Stepwise mutation of a nanobody against a YbeD family protein

The target is a YbeD family protein from an unclassified Mesosutterella.

Target sequence: MKEENQRRQVLVFPCPFTIKVVGIKRESLFDEINSCVLELCPEYSPEKTARRLSARGRYESFSVVVQAQSREHLDHLYAKLVKIEGVKFVL

Starting nanobody sequence, numbered sequentially like the target: EVQLVESGGGLVQAGGSLRLFCAASGFTVSDYAMAWLRQAPGKRREWVALITPLGYLNYADSVKDRFTISRDNAKNTVSLQMNSLKPEDTAIYFCARLYDPEVDLWGQGTQVTVSS

A model of the two together, with the target as the first chain:
Amino acid sequence: MKEENQRRQVLVFPCPFTIKVVGIKRESLFDEINSCVLELCPEYSPEKTARRLSARGRYESFSVVVQAQSREHLDHLYAKLVKIEGVKFVL
Amino acid sequence: EVQLVESGGGLVQAGGSLRLFCAASGFTVSDYAMAWLRQAPGKRREWVALITPLGYLNYADSVKDRFTISRDNAKNTVSLQMNSLKPEDTAIYFCARLYDPEVDLWGQGTQVTVSS
Repeated sequence: MKEENQRRQVLVFPCPFTIKVVGIKRESLFDEINSCVLELCPEYSPEKTARRLSARGRYESFSVVVQAQSREHLDHLYAKLVKIEGVKFVL
Repeated sequence: EVQLVESGGGLVQAGGSLRLFCAASGFTVSDYAMAWLRQAPGKRREWVALITPLGYLNYADSVKDRFTISRDNAKNTVSLQMNSLKPEDTAIYFCARLYDPEVDLWGQGTQVTVSS
């Protein structure tokens, strides 16, 4: 869901774009994120995704790099990623 | 100096509405993910709502469809419209700036009290 009339960042598509996914740490979360991203981004390379644990290990963040084809492509990615079980927010 | 200042809190009857404001200085709000969090007495601070630089919105399930986060780039502010308020929404509400992916700047908070 987009907020109307917000000032947009200037992006020239296609471009590399980093999406940050933050969720509760669980064993299958990375695989679920990767499956979701691969559906929309066939050239995505999971091995390049940086992973960082929170200080107490309760949360994990994933810096997913994709080749964004359009704003609509990013909209679709965000909508799908936010629905994954255990994901708290997508940046 | 970078700073976040919240306002708009107060006492409201259940079912009522309230709008919180967060004024930012020293940086541009649209360059960061900005969030509202809240903390009820004796409870952990929890995420409420978040807006990304591109304008994507994230909401906690407990507030979805009742609260709306928005950003006014001309005034360099973030706001939280809270409708259909419930006693369990009683908390101190904090504005926050995120940097990868942790909060790196907090406001002092504004109290919201919802009476039944």

All structures and outcomes described here are computed predictions, and none is an experimental measurement.

The first step mutates nanobody threonine 52 to asparagine, proline 53 to lysine and glutamate 102 to threonine. In CDR2, Thr52 rests against target Leu91 and Pro53 against target Gln9, while Glu102 in CDR3 has no stable partner. The combination is predicted to impair binding. The variant cannot be placed reliably on the target, and no single mutation can be blamed. The starting design remains the parent sequence, the best so far, on which each step is built and against which it is judged.

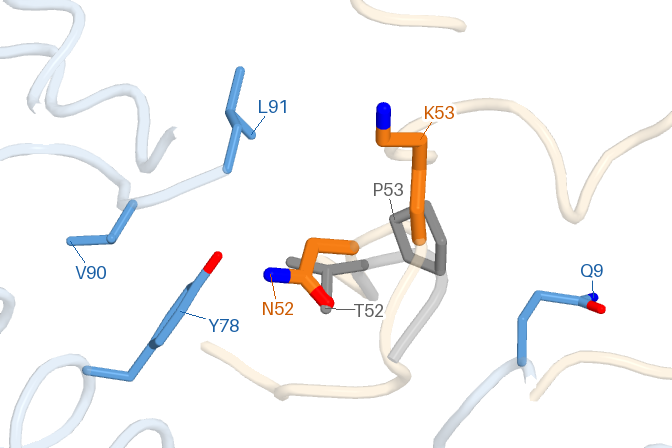
Threonine 52 to asparagine and proline 53 to lysine, with old side chains in gray, new ones in orange, and target Gln9, Tyr78, Val90 and Leu91 in blue. In every panel, a dashed line is a polar contact in that particular model; the text counts only contacts that most of the models share.

Step 2 changes leucine 50 to methionine in CDR2, where the leucine lies against target Phe89 and Leu91. The mutation is expected to hurt. No dependable binding geometry emerges. Methionine is also hydrophobic, so the shape of the shorter, branched leucine may matter here.

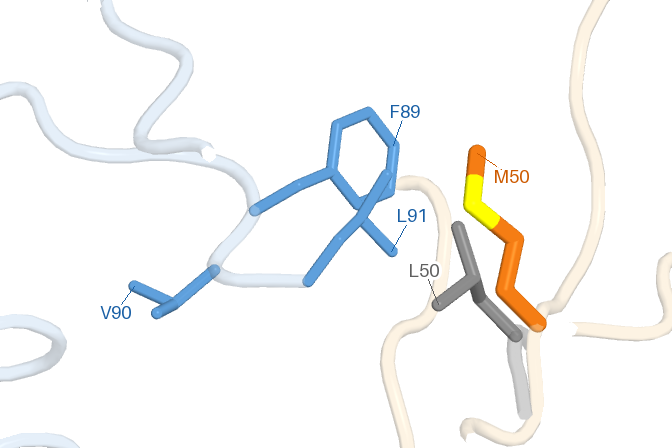
Leucine 50 to methionine, with target Phe89, Val90 and Leu91.

Step 3 changes tyrosine 56 to glutamate. This CDR2 tyrosine lies along a target helix, contacting Leu74, Asp75 and Tyr78 and hydrogen bonding to Arg71 and to both the side chain and backbone of Asp75. The modelled interface deteriorates sharply. The nanobody's placement becomes uncertain, plausibly because glutamate removes the ring and brings a negative charge toward target Asp75.

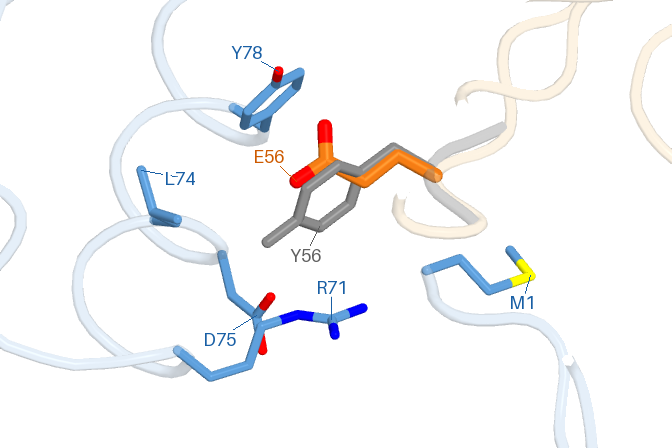
Tyrosine 56 to glutamate, superimposed on the parent pose, with target Arg71, Leu74, Asp75 and Tyr78.

Step 4 changes proline 101 to aspartate in CDR3, where the proline touches Ser61 on a target strand. This is predicted to be strongly beneficial, and the variant becomes the parent sequence. Asp101 forms a salt bridge with target Arg52, hydrogen bonds to Ser61 and contacts Lys20 and Val22. A short acidic side chain appears well matched to this basic patch, offering polar interactions that proline cannot make.

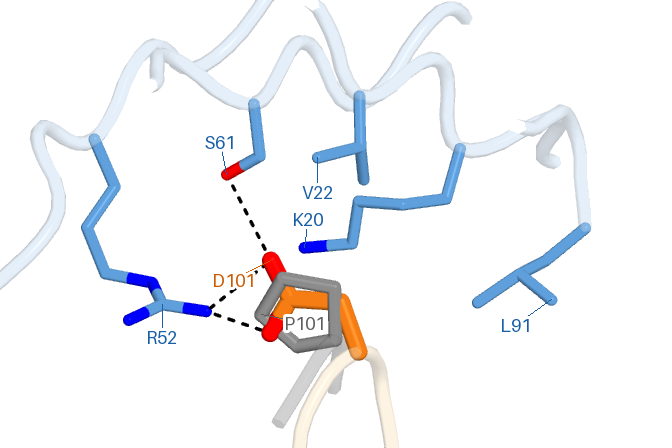
Proline 101 to aspartate, with target Lys20, Val22, Arg52 and Ser61.

Step 5 changes aspartate 101 to tyrosine, replacing the partner of target Arg52 and Ser61. The mutation is predicted to impair binding severely. Tyr101 leans on target Lys20 and Leu91, and the nanobody shifts. Its Asp61 gains a salt bridge to target Lys88, but its Trp47 loses contact with that lysine and its Asp100 loses a salt bridge to target Lys20. The new contacts seem a poor exchange for the charge pairs of CDR3.

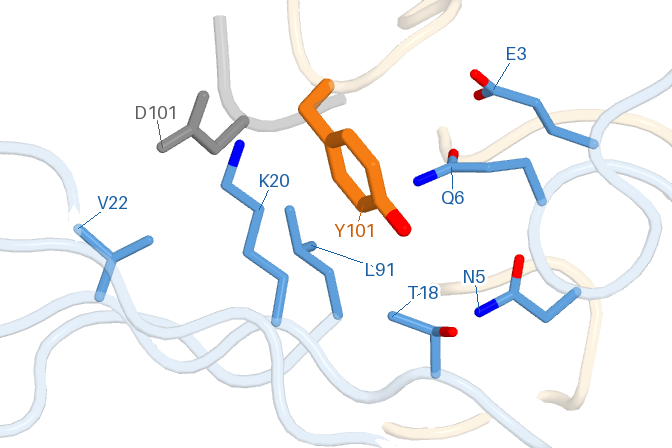
Aspartate 101 to tyrosine, with target Thr18, Lys20, Val22 and Leu91.

Step 6 changes tyrosine 32 to histidine, at a CDR1 position without persistent target contact. The change is predicted to be neutral and is not retained. Histidine also finds no partner, which probably explains the tolerance.

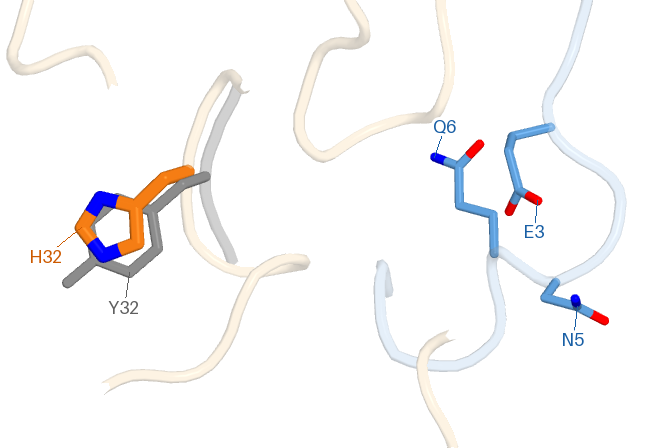
Tyrosine 32 to histidine, with target Glu3, Asn5 and Gln6.

Step 7 changes tyrosine 56 to tryptophan, exchanging the ring that sits on the target helix and bonds to Arg71 and Asp75. Predicted binding is essentially unchanged, and the parent sequence keeps tyrosine. Trp56 hydrogen bonds to target Asp75, no longer to Arg71, and contacts Ile19, Leu74, Tyr78, Val90 and Leu91. Nearby, nanobody Leu54 trades packing against target Leu11 for Arg71, and nanobody Leu57 gains a backbone hydrogen bond to target Tyr78. Broader hydrophobic contact may offset the lost polar interactions.

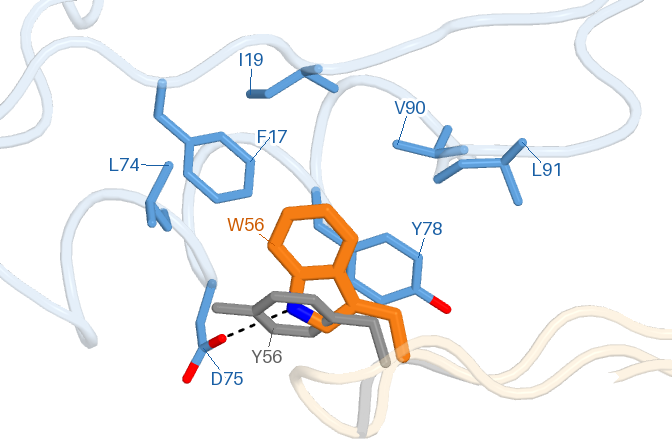
Tyrosine 56 to tryptophan, with target Ile19, Leu74, Asp75, Tyr78, Val90 and Leu91.

Step 8 changes proline 53 to leucine. In the current parent sequence, this proline rests against target Arg7. The mutation is expected to hurt considerably. Leu53 only grazes target Arg8 and the nanobody moves, with its Trp47 leaving target Lys88 although its Asp101 gains a salt bridge to target Lys20. The rigidity of proline may help hold CDR2 in a suitable shape.

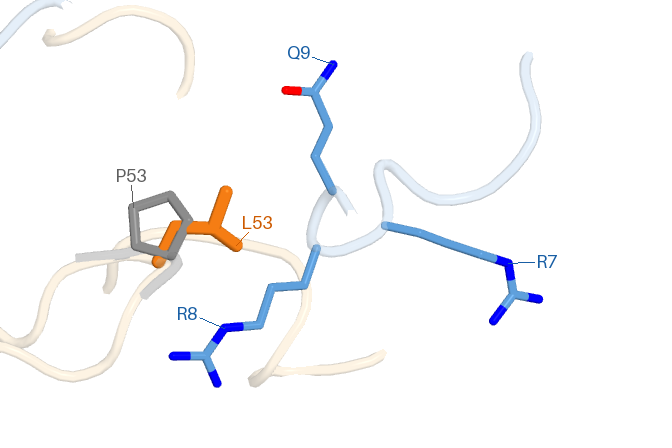
Proline 53 to leucine, with target Arg7, Arg8 and Gln9.

Step 9 changes aspartate 31 to arginine in CDR1, where the aspartate makes marginal contact with target Arg7. This is expected neither to help nor to hurt, and it is not carried forward. Arg31 lies against target Gln6. Tolerance of a charge reversal suggests that this position contributes little.

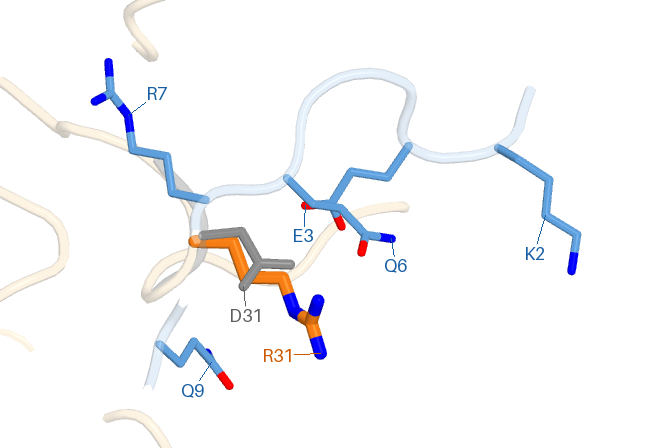
Aspartate 31 to arginine, with target Gln6, Arg7 and Gln9.

Step 10 combines tyrosine 32 to tryptophan, leucine 98 to phenylalanine and aspartate 101 to tyrosine. Nanobody Tyr32 has no stable partner, Leu98 touches target Leu91, and Asp101 pairs with target Arg52. The set is predicted to be highly deleterious. Trp32, Phe98 and Tyr101 contact target Gln6, Phe89 and Ser61, respectively, and the salt bridge from position 101 is gone. Given step 5, Tyr101 could suffice to explain the result, leaving the effects of the other mutations unresolved.

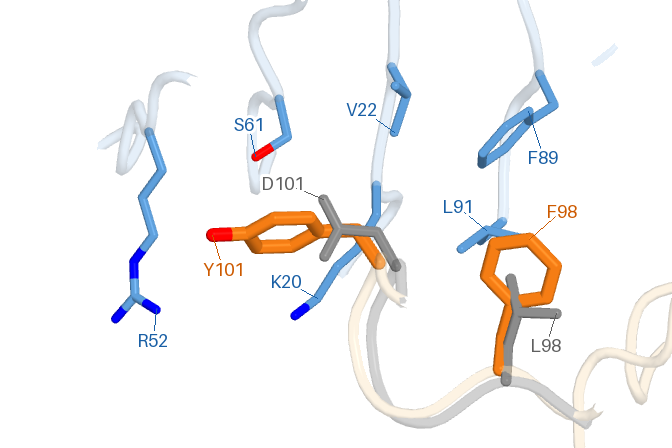
Aspartate 101 to tyrosine and leucine 98 to phenylalanine, with target Arg52, Ser61, Phe89 and Leu91.

Step 11 changes asparagine 58 to proline. This CDR2 asparagine sits against target Phe89 and hydrogen bonds to the backbone of Val90. The modelled interface deteriorates greatly. No reliable arrangement of the complex is found. Proline cannot donate a hydrogen bond and restricts the backbone, either of which could spoil the fit against this target strand.

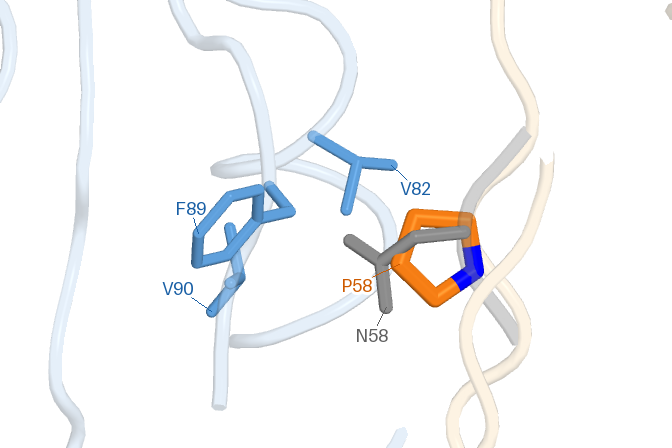
Asparagine 58 to proline, superimposed on the parent pose, with target Val82, Phe89 and Val90.

Step 12 changes leucine 50 to arginine, at the contact with target Phe89 and Leu91. Binding is predicted to be severely impaired. The nanobody has no well-defined position on the target. Like methionine, arginine lacks the shape of leucine, and placing a charge against hydrophobic residues probably adds to the cost.

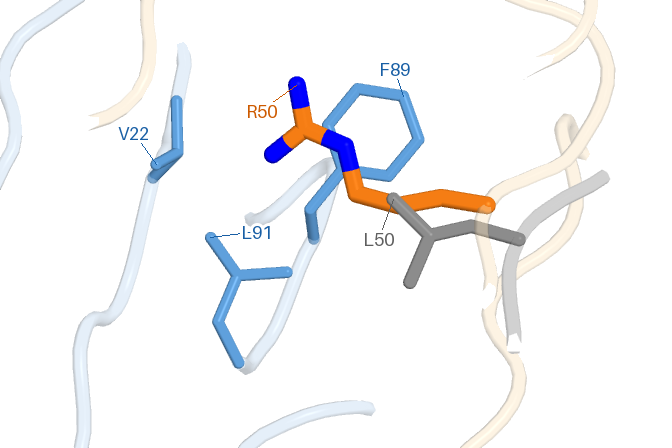
Leucine 50 to arginine, with target Val22, Phe89 and Leu91.

Step 13 changes asparagine 58 to serine, at the contact with target Phe89 and the Val90 backbone. The mutation is predicted to improve binding and joins Asp101 in the parent sequence. Ser58 preserves both interactions, while nanobody Trp47 loses contact with target Lys88. A smaller hydrogen bond donor may fit more easily, but the contacts alone do not explain the gain.

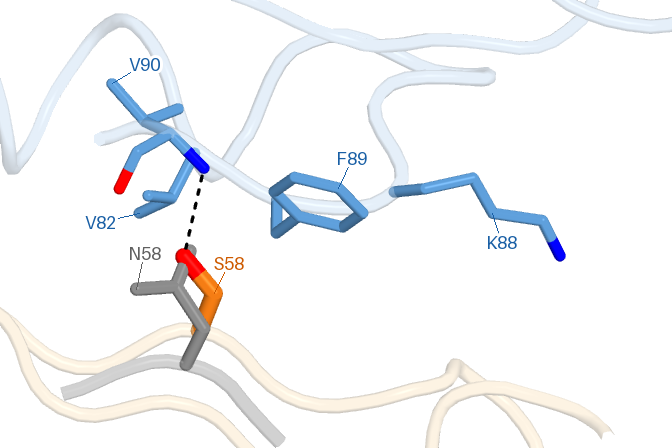
Asparagine 58 to serine, with target Lys88, Phe89 and Val90.

Step 14 combines leucine 50 to tyrosine, tyrosine 56 to threonine and aspartate 101 to glutamine. The original residues engage, respectively, target Phe89 and Leu91, the helix around Asp75, and the basic pair Lys20 and Arg52. Together the mutations are expected to hurt badly. The complex is too uncertain for contacts to be assigned. Added bulk at 50, a missing ring at 56 and a lost charge at 101 could each contribute.

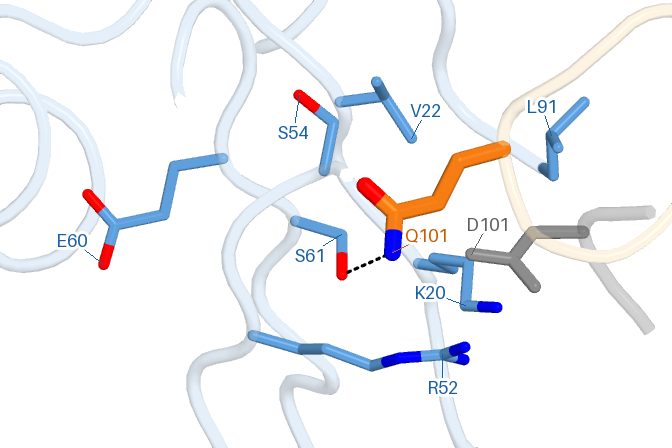
Aspartate 101 to glutamine, with target Lys20, Val22, Arg52 and Ser61.

Step 15 introduces tyrosine 32 to lysine, tyrosine 99 to isoleucine and aspartate 101 to tyrosine. Beforehand, nanobody Tyr32 has no lasting contact, Tyr99 brushes target Glu3, and Asp101 engages target Lys20 and Arg52. A strongly deleterious effect is predicted. Lys32 and Ile99 find no stable partners, while Tyr101 lies against target Val22, Arg52 and Ser61 without a salt bridge. Replacement of the aspartate is again a likely cause, although this step does not isolate it.

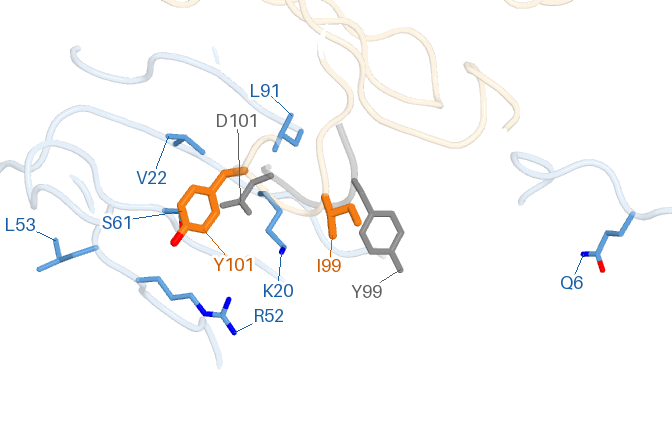
Aspartate 101 to tyrosine and tyrosine 99 to isoleucine, with target Lys20, Val22, Arg52 and Ser61.

Step 16 changes aspartate 100 to asparagine in CDR3, where the aspartate forms a salt bridge with target Lys20. The mutation is predicted to be neutral, and the parent sequence stays as it is. Asn100 makes only glancing contact with target Lys20 and Leu91. This salt bridge therefore seems dispensable, at least while nanobody Asp101 is present.

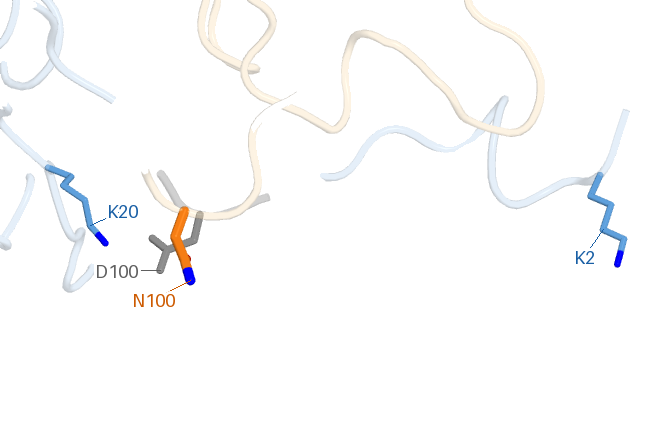
Aspartate 100 to asparagine, with target Lys2 and Lys20.

Step 17 combines proline 53 to arginine, aspartate 100 to alanine and aspartate 101 to tyrosine. The proline now only skims target Gln6, while the aspartates pair with target Lys20 and Arg52. The modelled interface deteriorates markedly. Arg53 hydrogen bonds to the backbone of target Arg8, Ala100 has no stable contact, and Tyr101 touches target Thr18, Lys20 and Leu91, bonding to the Thr18 backbone. The nanobody is displaced, so that its Asp61 pairs with target Lys88 and its Arg44 escapes the like charge of target Arg58, but its Leu50 leaves target Phe89. The gains apparently cannot make up for the lost CDR3 salt bridges and hydrophobic packing.

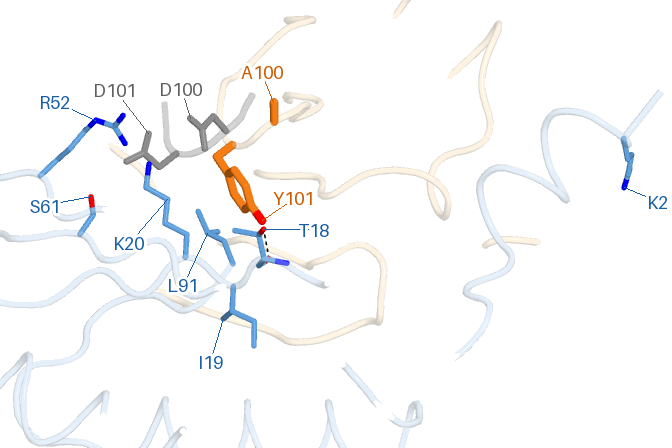
Aspartate 101 to tyrosine and aspartate 100 to alanine, with target Thr18, Lys20, Arg52 and Leu91.

Step 18 introduces proline 53 to isoleucine, tyrosine 56 to serine and leucine 98 to isoleucine. Nanobody Pro53 lightly touches target Gln6, Tyr56 lies on the target helix, and Leu98 meets target Leu91. This combination is predicted to impair binding greatly. No trustworthy binding mode results. Steps 3 and 8 make the loss of the ring and of the proline plausible causes, but the individual effects cannot be separated.

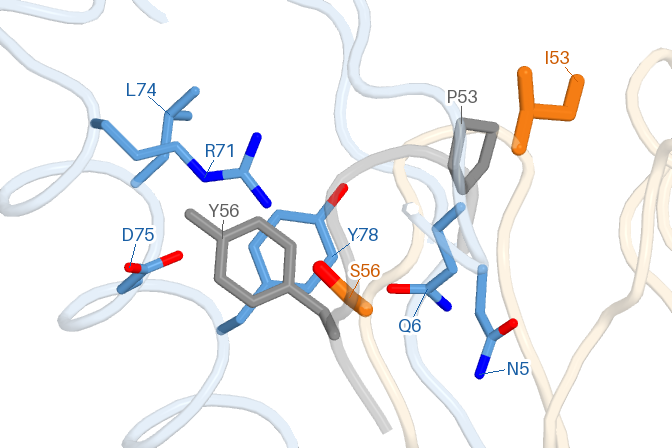
Tyrosine 56 to serine and proline 53 to isoleucine, with target Gln6, Arg71, Leu74, Asp75 and Tyr78.

Step 19 combines aspartate 31 to glutamate, threonine 52 to asparagine and tyrosine 99 to aspartate. Nanobody Asp31 grazes target Gln6 and Arg7, Thr52 rests on target Leu91, and Tyr99 brushes target Glu3. The modelled interface improves, and all three mutations are retained. Asn52 keeps the contact with target Leu91, whereas Glu31 and Asp99 have no persistent partners. A more acidic CDR3 may suit the basic patch, but the contacts do not establish a cause or single out a mutation. Asn52 also appeared in step 1, so that outcome may reflect its companion mutations or the different parent sequence.

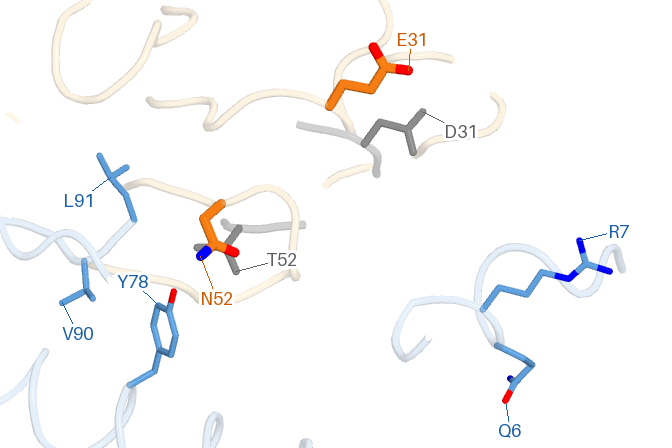
Threonine 52 to asparagine and aspartate 31 to glutamate, with target Gln6, Arg7 and Leu91.

The best design overall comes from step 19 and differs from the start by Glu31, Asn52, Ser58, Asp99 and Asp101. Its interface is modelled with confidence, and its predicted binding is far better than that of the starting nanobody.

Final sequence: EVQLVESGGGLVQAGGSLRLFCAASGFTVSEYAMAWLRQAPGKRREWVALINPLGYLSYADSVKDRFTISRDNAKNTVSLQMNSLKPEDTAIYFCARLDDDEVDLWGQGTQVTVSS

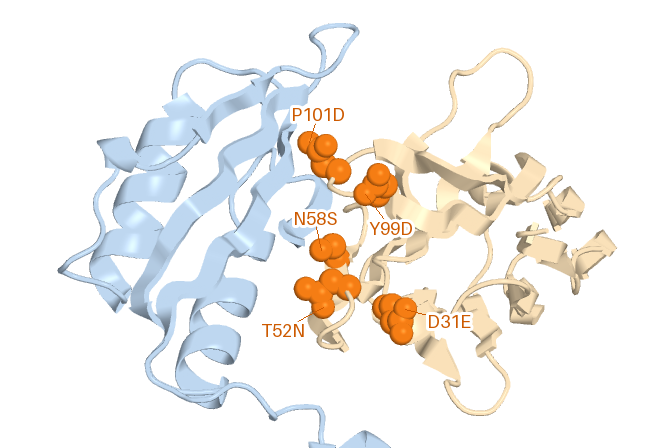
The whole final complex, with the target in pale blue, the nanobody in pale orange and the side chains that differ from the start as orange spheres.

The predictions favor a binder that engages three parts of this target. The first is the hydrophobic strand surface at Phe89 and Leu91, covered by nanobody Trp47, Leu50, Asn52 and Ser58. Leucine is preferred at 50 over methionine and especially arginine. Position 58 favors a small polar residue that can hydrogen bond to the backbone of target Val90, with serine ahead of asparagine and proline strongly disfavored. The second is the target helix from Arg71 to Tyr78, which favors an aromatic hydrogen bond donor at nanobody position 56. Tyrosine and tryptophan serve about equally, whereas glutamate is best avoided.

The third is the basic patch at target Lys20 and Arg52, beside Ser61. It favors aspartate at nanobody position 101, the source of the largest predicted gain, and every variant with tyrosine there fares much worse. In the final model, nanobody Glu102 also pairs with target Arg52 and nanobody Asp100 with target Lys20, although the charge at 100 appears optional. Beyond these sites, the predictions favor keeping nanobody Pro53, perhaps for loop shape, and tolerate the single mutations tried at CDR1 positions 31 and 32.